Mutational analysis of a nanobody designed against a TusA family sulfurtransferase

The starting design was a 122-residue nanobody (VHH) that sat against a helix and a neighbouring strand of its target, a TusA family sulfurtransferase from Desulfobacterales. All structures and binding outcomes described here were computed by a predictive model, and none was measured.

Target sequence: MSSNSKLDLTGVISPLCLLKCKSVLTGMKSGHVLEVLLQDSGVVEKLVKIIERSQDQVMESKMEKDLYRICIKKGSKT

Starting design: QVQLVESGGGVVQAGGSLRLSCAASGSTLSGSVAAWYRQAPGNVRRLVAAILSDGDFINYEDSVRGRFTISRDNAENTVSLQMNSLKPEDTAIYYCNVWRYTLSRGEGYDSWGQGTQVTVSS

A model of the two together, with the target as the first chain:
Amino acid sequence: MSSNSKLDLTGVISPLCLLKCKSVLTGMKSGHVLEVLLQDSGVVEKLVKIIERSQDQVMESKMEKDLYRICIKKGSKT
Amino acid sequence: QVQLVESGGGVVQAGGSLRLSCAASGSTLSGSVAAWYRQAPGNVRRLVAAILSDGDFINYEDSVRGRFTISRDNAENTVSLQMNSLKPEDTAIYYCNVWRYTLSRGEGYDSWGQGTQVTVSS
């Protein structure tokens, strides 16, 4: 139960990255974590801003060898 | 698996309007990213517009922004593209696309319709 769900968005065009990430989060249960892989720092910045305005929470943001790994915890609905 | 059928294409004069519809069967569209793509002769298939299942998040290609409107009707299990102020450059085969993520597989999956022709004459 503690393993993260993973979403590899490397190679996906910037406009779709945000939509796909949001789609996966919408279908996740509260408290579960999604690990997202991205290649574009601009997309990471936009994604973090969108999550900060939502019920979900960015748990970690890390860069390794030109890849960005963003961990997002699904929040509760109000 | 989702089956997708496009309709509403045809021939229209520049400045005119068309409404494309994509009917899904075999599964609901909830939890998906729905999109319209187009492919002009001799070109690659390109994204036109995309919409989330709840309709809150929408993206348009720059050349169609302000002229095209993507929408979805979850009760009817359809995605639509309203195309206004049509130009000859909009001539293409338009394809409906649905992308869905399967948590158990950790993978996304694309479904495609067969396409509907839109021809805009000057």

Residues are numbered sequentially along each chain, not by an antibody scheme. The binder's V33 in CDR1 and L52, F57 and N59 in CDR2 lay along the target helix from P15 to S23, while framework L47 met target I13 and L16. In CDR3, W99, Y101 and L103 covered the region around target L7, V24 and M28. Each variant was made from the best design so far, the incumbent, and compared with it.

The first variant combined N59->W, at a residue touching target P15, with W99->Q, at one resting against target L7, K20 and V24. It was annotated as strongly affinity-lowering in the prediction and was discarded. The binder could no longer be placed reliably. Losing the broad indole surface was a plausible cause, although the two mutations were not separated.

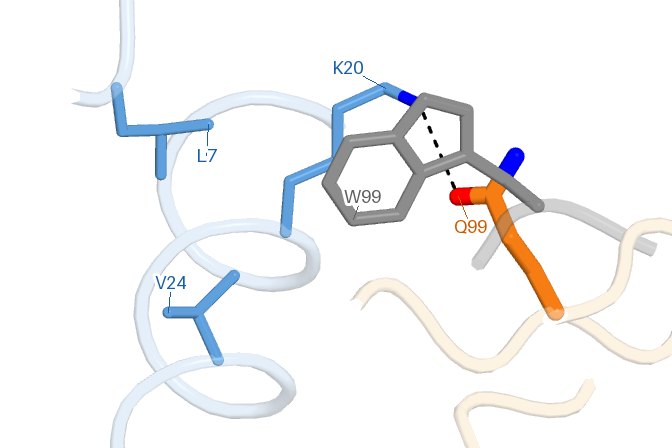
W99->Q is shown with the old side chain in gray, the new one in orange, and target L7, K20 and V24 in blue. Only one of the repeated predictions is pictured each time, with dashes for its possible hydrogen bonds; the discussion ignores those that don't recur across predictions.

F57->Y altered a ring that contacted target L19 and I50, and L103->D replaced a leucine lying against target M28. Introduced together, they gave a predicted affinity that was roughly conserved, and the incumbent stayed. Y57 only grazed the same partners, and D103 brushed target S5. Binder N59 lost target P15, but a new backbone hydrogen bond between binder G106 and target D8 may have offset the looser packing.

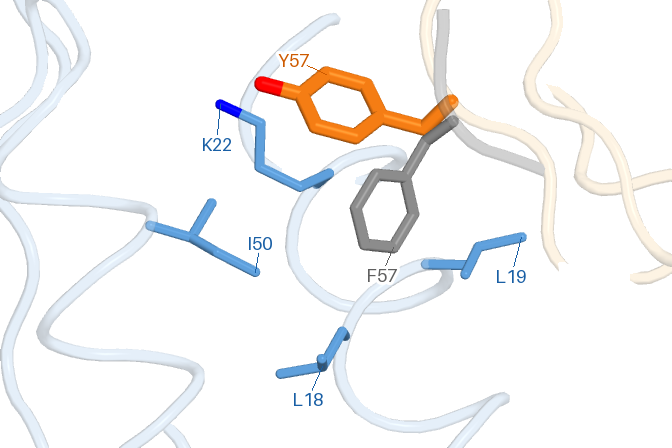
F57->Y is shown beside target L18, L19, K22 and I50.

N59->M changed only the asparagine next to target P15. The binder with this mutation approximately matched the incumbent in modelled affinity and was not retained. Methionine reached target L19 as well as P15, while binder L47 lost target L16, suggesting an even trade of nonpolar contacts.

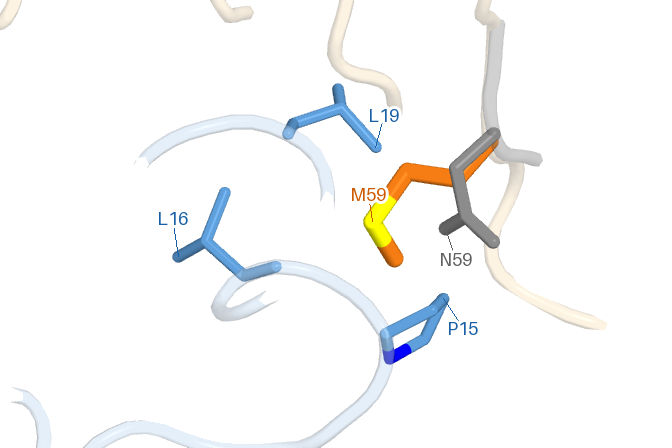
N59->M is shown with target P15, L16 and L19.

A50->N replaced a binder alanine in marginal contact with target L16 and L19. It came with Y101->L, at a tyrosine that lay against target K6, L7 and V24 and hydrogen-bonded to the K6 backbone. The pair's predicted effect was to reduce binding greatly, and it was dropped. No dependable binding geometry emerged. Either the loss of the tyrosine's ring and hydrogen bond or a polar amide beside two leucines could have been responsible.

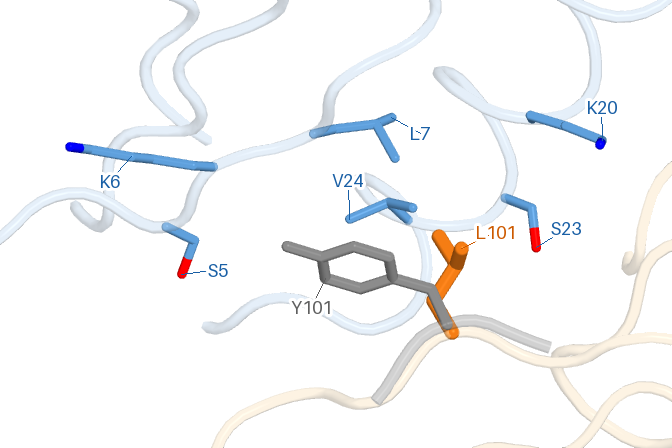
Y101->L is laid onto the earlier design's pose, near target S5, K6, L7 and V24.

L52->W enlarged a side chain that sat against target L19, K22 and S23. The resulting complex was predicted to bind far less tightly, so the incumbent stood. The binder's position became uncertain, possibly because the rigid indole was too large to fit against the helix there.

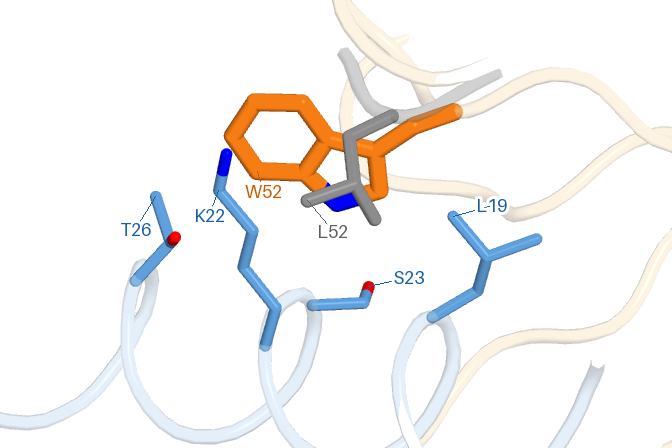
L52->W is shown with target L19, K22, S23 and T26.

V33->M lengthened a residue touching target L19 and K20, and I51->W enlarged one that only skimmed target L19. This variant was annotated as sharply lowering the predicted affinity and was set aside. With no trustworthy placement to inspect, crowding by one or both side chains remained a conjecture.

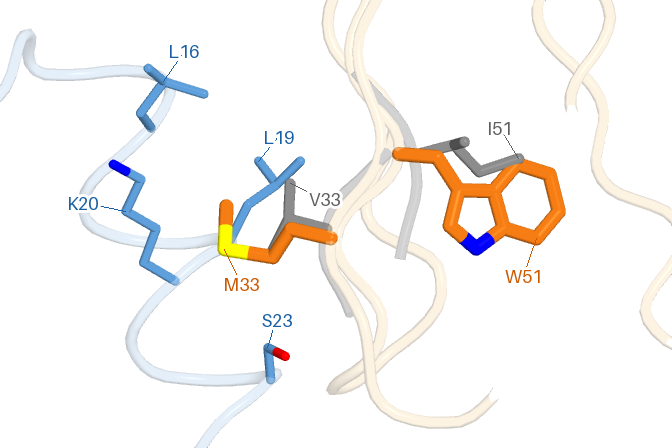
V33->M and I51->W are laid onto the earlier design's pose, beside target L16, L19, K20 and S23.

G31->S, at a glycine lightly touching target S23, was paired with L52->K, at the leucine contacting target L19, K22 and S23. Together they left the computed affinity about the same, and neither was kept. K52 gave up target L19 but held K22 and S23 and hydrogen-bonded to T26. Binder S31 and S32 made backbone hydrogen bonds to target S23. Position 52 therefore seemed able to accommodate a flexible, polar side chain.

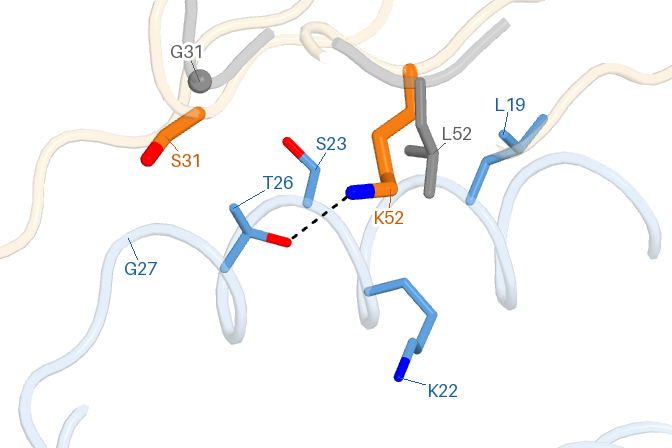
L52->K and G31->S are shown with target L19, K22, S23 and T26.

L103->F replaced the leucine resting on target M28. The binder with this mutation was predicted to outbind the incumbent and took its place. Phenylalanine kept target M28 and added V24 and G27. Its flat ring probably suited the shallow surface at this end of the helix, where glycine offers no side chain to obstruct it.

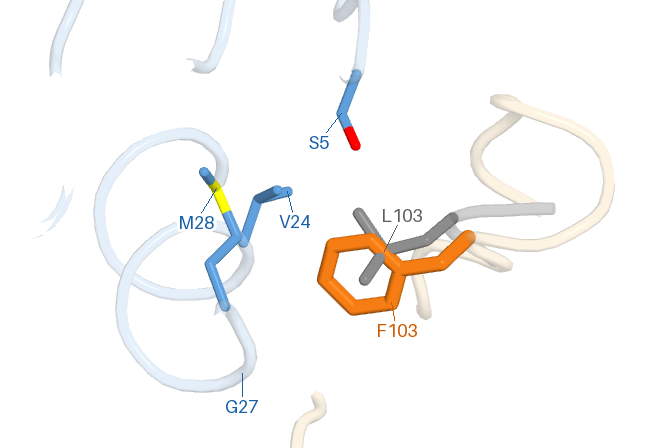
L103->F is shown with target S5, V24, G27 and M28.

In the new incumbent, binder F57 touched target K22 and I50. What F57->L did to predicted binding was essentially nothing, and the variant was not adopted. L57 settled against target L19 while binder L52 lost that contact, so one leucine appeared simply to take over from the other.

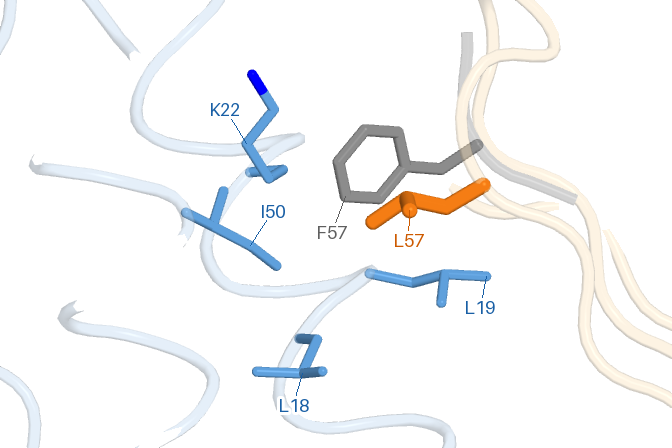
F57->L is shown with target L18, L19, K22 and I50.

A50->L enlarged the binder alanine near target L16 and L19, and N59->F put a ring at the position touching target P15. This complex was expected to bind much less tightly than the incumbent and was rejected. The model found no convincing arrangement. The added bulk may have overfilled the space at the start of the helix, although neither mutation was tested alone.

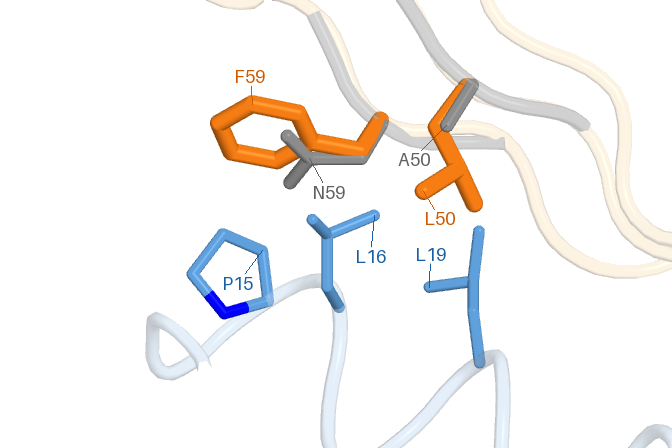
N59->F and A50->L are laid onto the earlier design's pose, with target P15, L16 and L19.

Y101->R replaced the tyrosine that now contacted target S5, K6, L7 and V24 and still hydrogen-bonded to the K6 backbone. The prediction marked it as strongly affinity-lowering, and tyrosine was retained. The binder had no well-defined position. A flexible, charged arginine probably could not reproduce the way the ring covered nonpolar residues while presenting a hydroxyl to the strand.

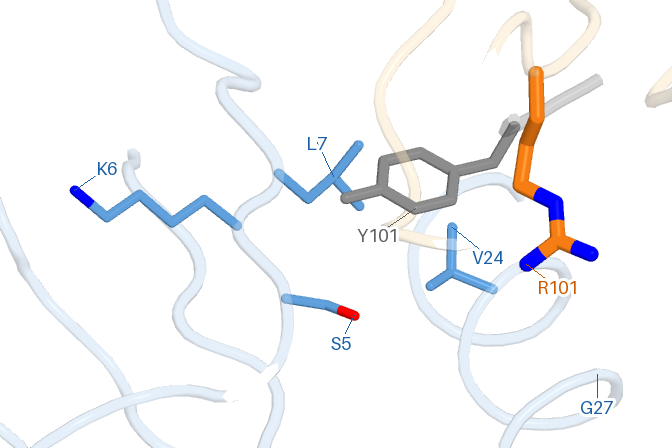
Y101->R is shown with target S5, K6, L7 and V24.

G31->N changed a glycine whose backbone now hydrogen-bonded to target S23, and V33->W changed the valine against target L19 and K20. Introduced into the binder, they severely compromised the modelled affinity and were not carried forward. No reliable complex was obtained. Tryptophan may have been too bulky for the valine's place, but the loss of glycine's flexibility could also have mattered.

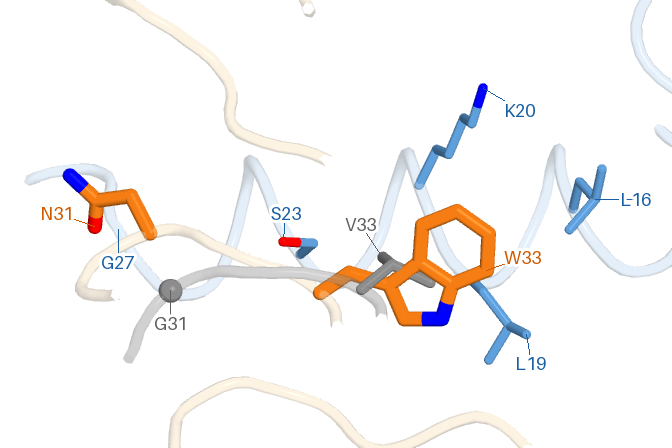
V33->W and G31->N are shown with target L16, L19, K20 and S23.

F103->P removed the aromatic ring from target V24, G27 and M28. This binder underperformed the incumbent in predicted affinity, so F103 stayed. Proline made no consistent contact with the target, and binder F57 lost target I50. The result supported a useful role for nonpolar coverage at the end of the helix.

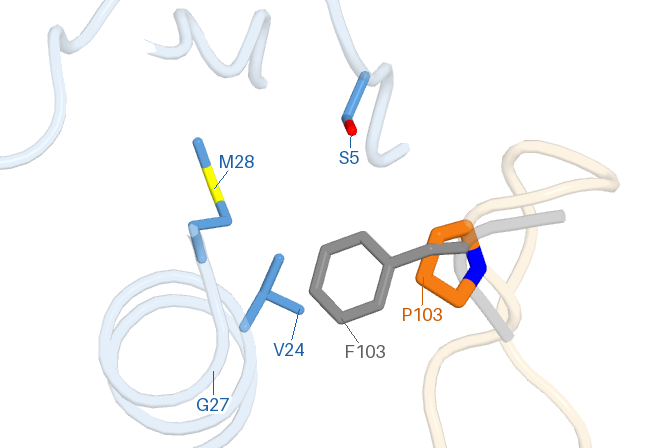
F103->P is shown with target S5, V24, G27 and M28.

L52->S shortened a residue touching target L19 and S23, and F57->L replaced the ring against target K22 and I50. Their predicted effect was to improve binding, and both entered the incumbent. S52 touched target L19, L57 reached target L18, L19, K22 and I50, and binder S53 gained packing and hydrogen bonds with target S23. Because F57->L alone had been neutral, the gain appeared to require L52->S, by itself or in combination. The smaller serine may have let CDR2 settle closer to the helix.

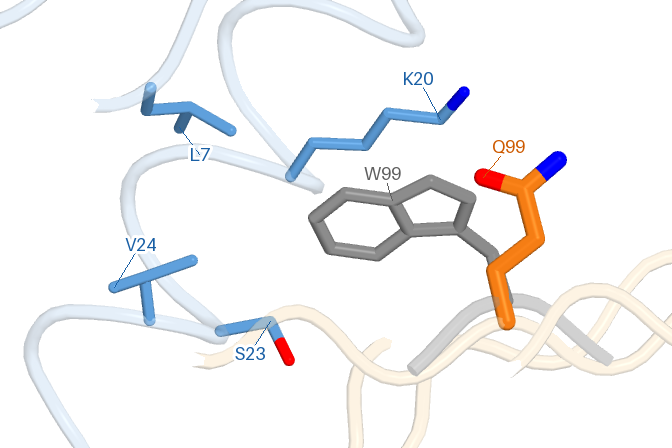
W99->Q is laid onto the earlier design's pose, with target L7, K20, S23 and V24.

Between those last two variants, while L52 and F57 were still in place, another had combined N59->L, at the contact with target P15, and W99->Q, at the contact with target L7, K20 and V24. That complex was predicted to bind far less tightly than the incumbent of the time and was discarded. It could not be positioned with any certainty. A second large loss involving W99->Q pointed toward the tryptophan, although position 59 had changed both times.

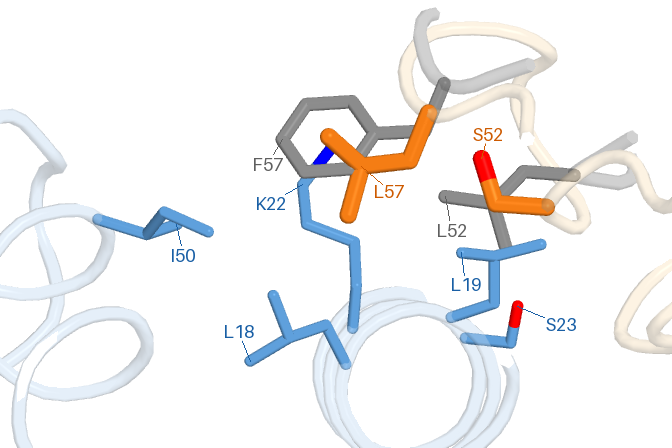
F57->L and L52->S are shown with target L18, L19, K22, S23 and I50.

In the incumbent carrying S52, L57 and F103, I51->L changed a residue that skimmed target L19, and S53->K replaced the serine hydrogen-bonded to target S23. The variant was annotated as lowering the computed affinity and was dropped. L51 remained peripheral, and K53 kept the packing and backbone bond to target S23 but lost the side-chain bond. Binder D54 lost a salt bridge with target K22, and binder L57 lost target L18. An added positive charge near target K22 may have unsettled the loop.

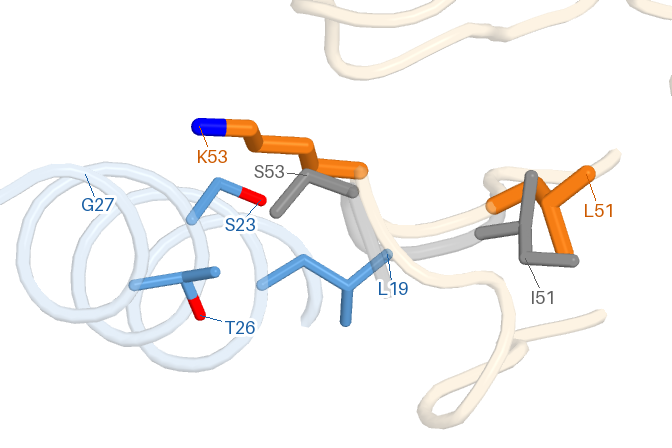
S53->K and I51->L are shown with target L19, S23, T26 and G27.

V33->F enlarged the valine against target L19 and K20, and D54->N neutralized the aspartate paired with target K22. Together they reduced the predicted affinity, and the incumbent stayed. F33 added target L16, and N54 touched target T26 in place of the salt bridge. Binder S53 lost a hydrogen bond to target S23, and binder N59 lost target P15. The missing charge, displacement by the ring, or both could have explained the decline.

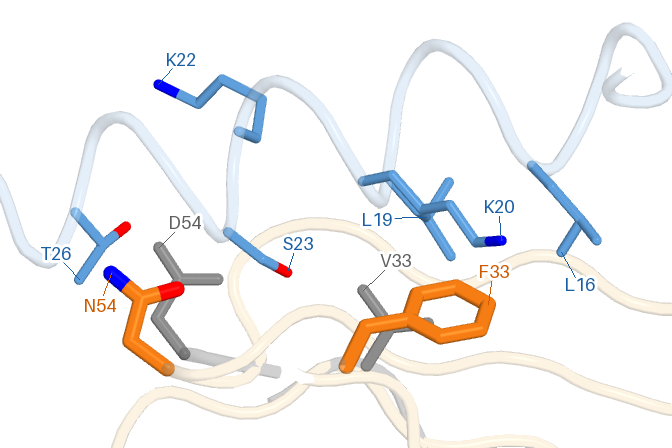
V33->F and D54->N are shown with target L16, L19, K20, K22 and T26.

S53->P replaced the serine bonded to target S23, and R100->T changed a residue with no persistent target contact. This binder was predicted to outbind the incumbent, and both mutations were kept. P53 rested on target S23 without hydrogen bonds, and T100 remained out of steady contact. Target S23 gained a backbone hydrogen bond from binder G31 and contact with binder W99. Binder D54 lost its salt bridge, and binder Y101 lost its packing against target K6. Proline may have stiffened CDR2 favorably, but the contacts did not clearly explain the gain or assign it to either mutation.

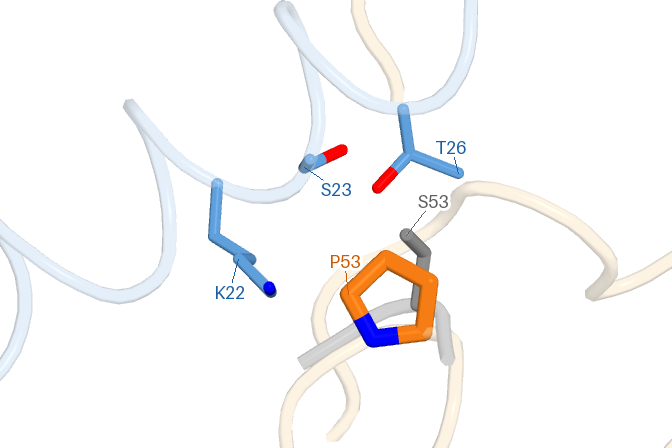
S53->P is shown with target K22, S23 and T26.

This variant was the best design overall, carrying L52->S, S53->P, F57->L, R100->T and L103->F. It was predicted to bind far better than the starting design, and its interface was modelled with confidence.

Final design: QVQLVESGGGVVQAGGSLRLSCAASGSTLSGSVAAWYRQAPGNVRRLVAAISPDGDLINYEDSVRGRFTISRDNAENTVSLQMNSLKPEDTAIYYCNVWTYTFSRGEGYDSWGQGTQVTVSS

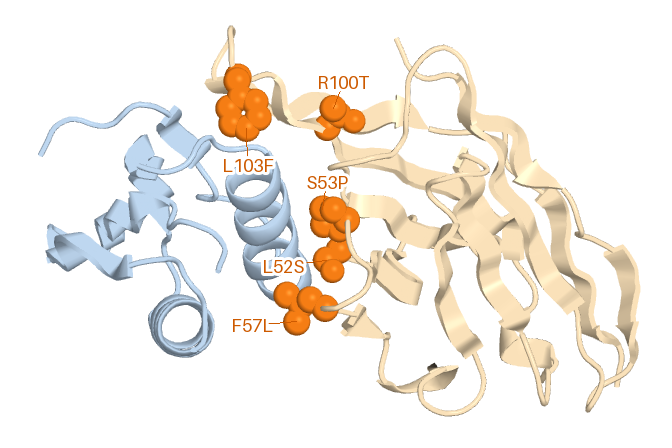
The final complex is shown with the target in pale blue, the binder in pale orange, and the side chains that differ from the start as orange spheres.

Overall, the predictions favored aromatic CDR3 side chains across the target's strand and helix. Binder W99 covered target L7, K20, S23 and V24, Y101 lay on target L7 and V24 and bonded to the K6 backbone, and F103 covered target V24, G27 and M28. Elsewhere they favored modest aliphatic residues, with V33 against target L19 and K20, L47 against target I13 and L16, and L57 against target L18 and L19, accompanied by a small residue at binder position 52. Asparagine or methionine at 59 served beside target P15. Binder G31 and P53 met target S23, and a CDR2 aspartate, D56 in the final design, paired with target K22. The predictions argued against tryptophan at 52, arginine at 101 and proline at 103. On the weaker evidence of paired mutations, they also disfavored replacing W99, enlarging binder positions 33 or 50, and placing lysine at 53.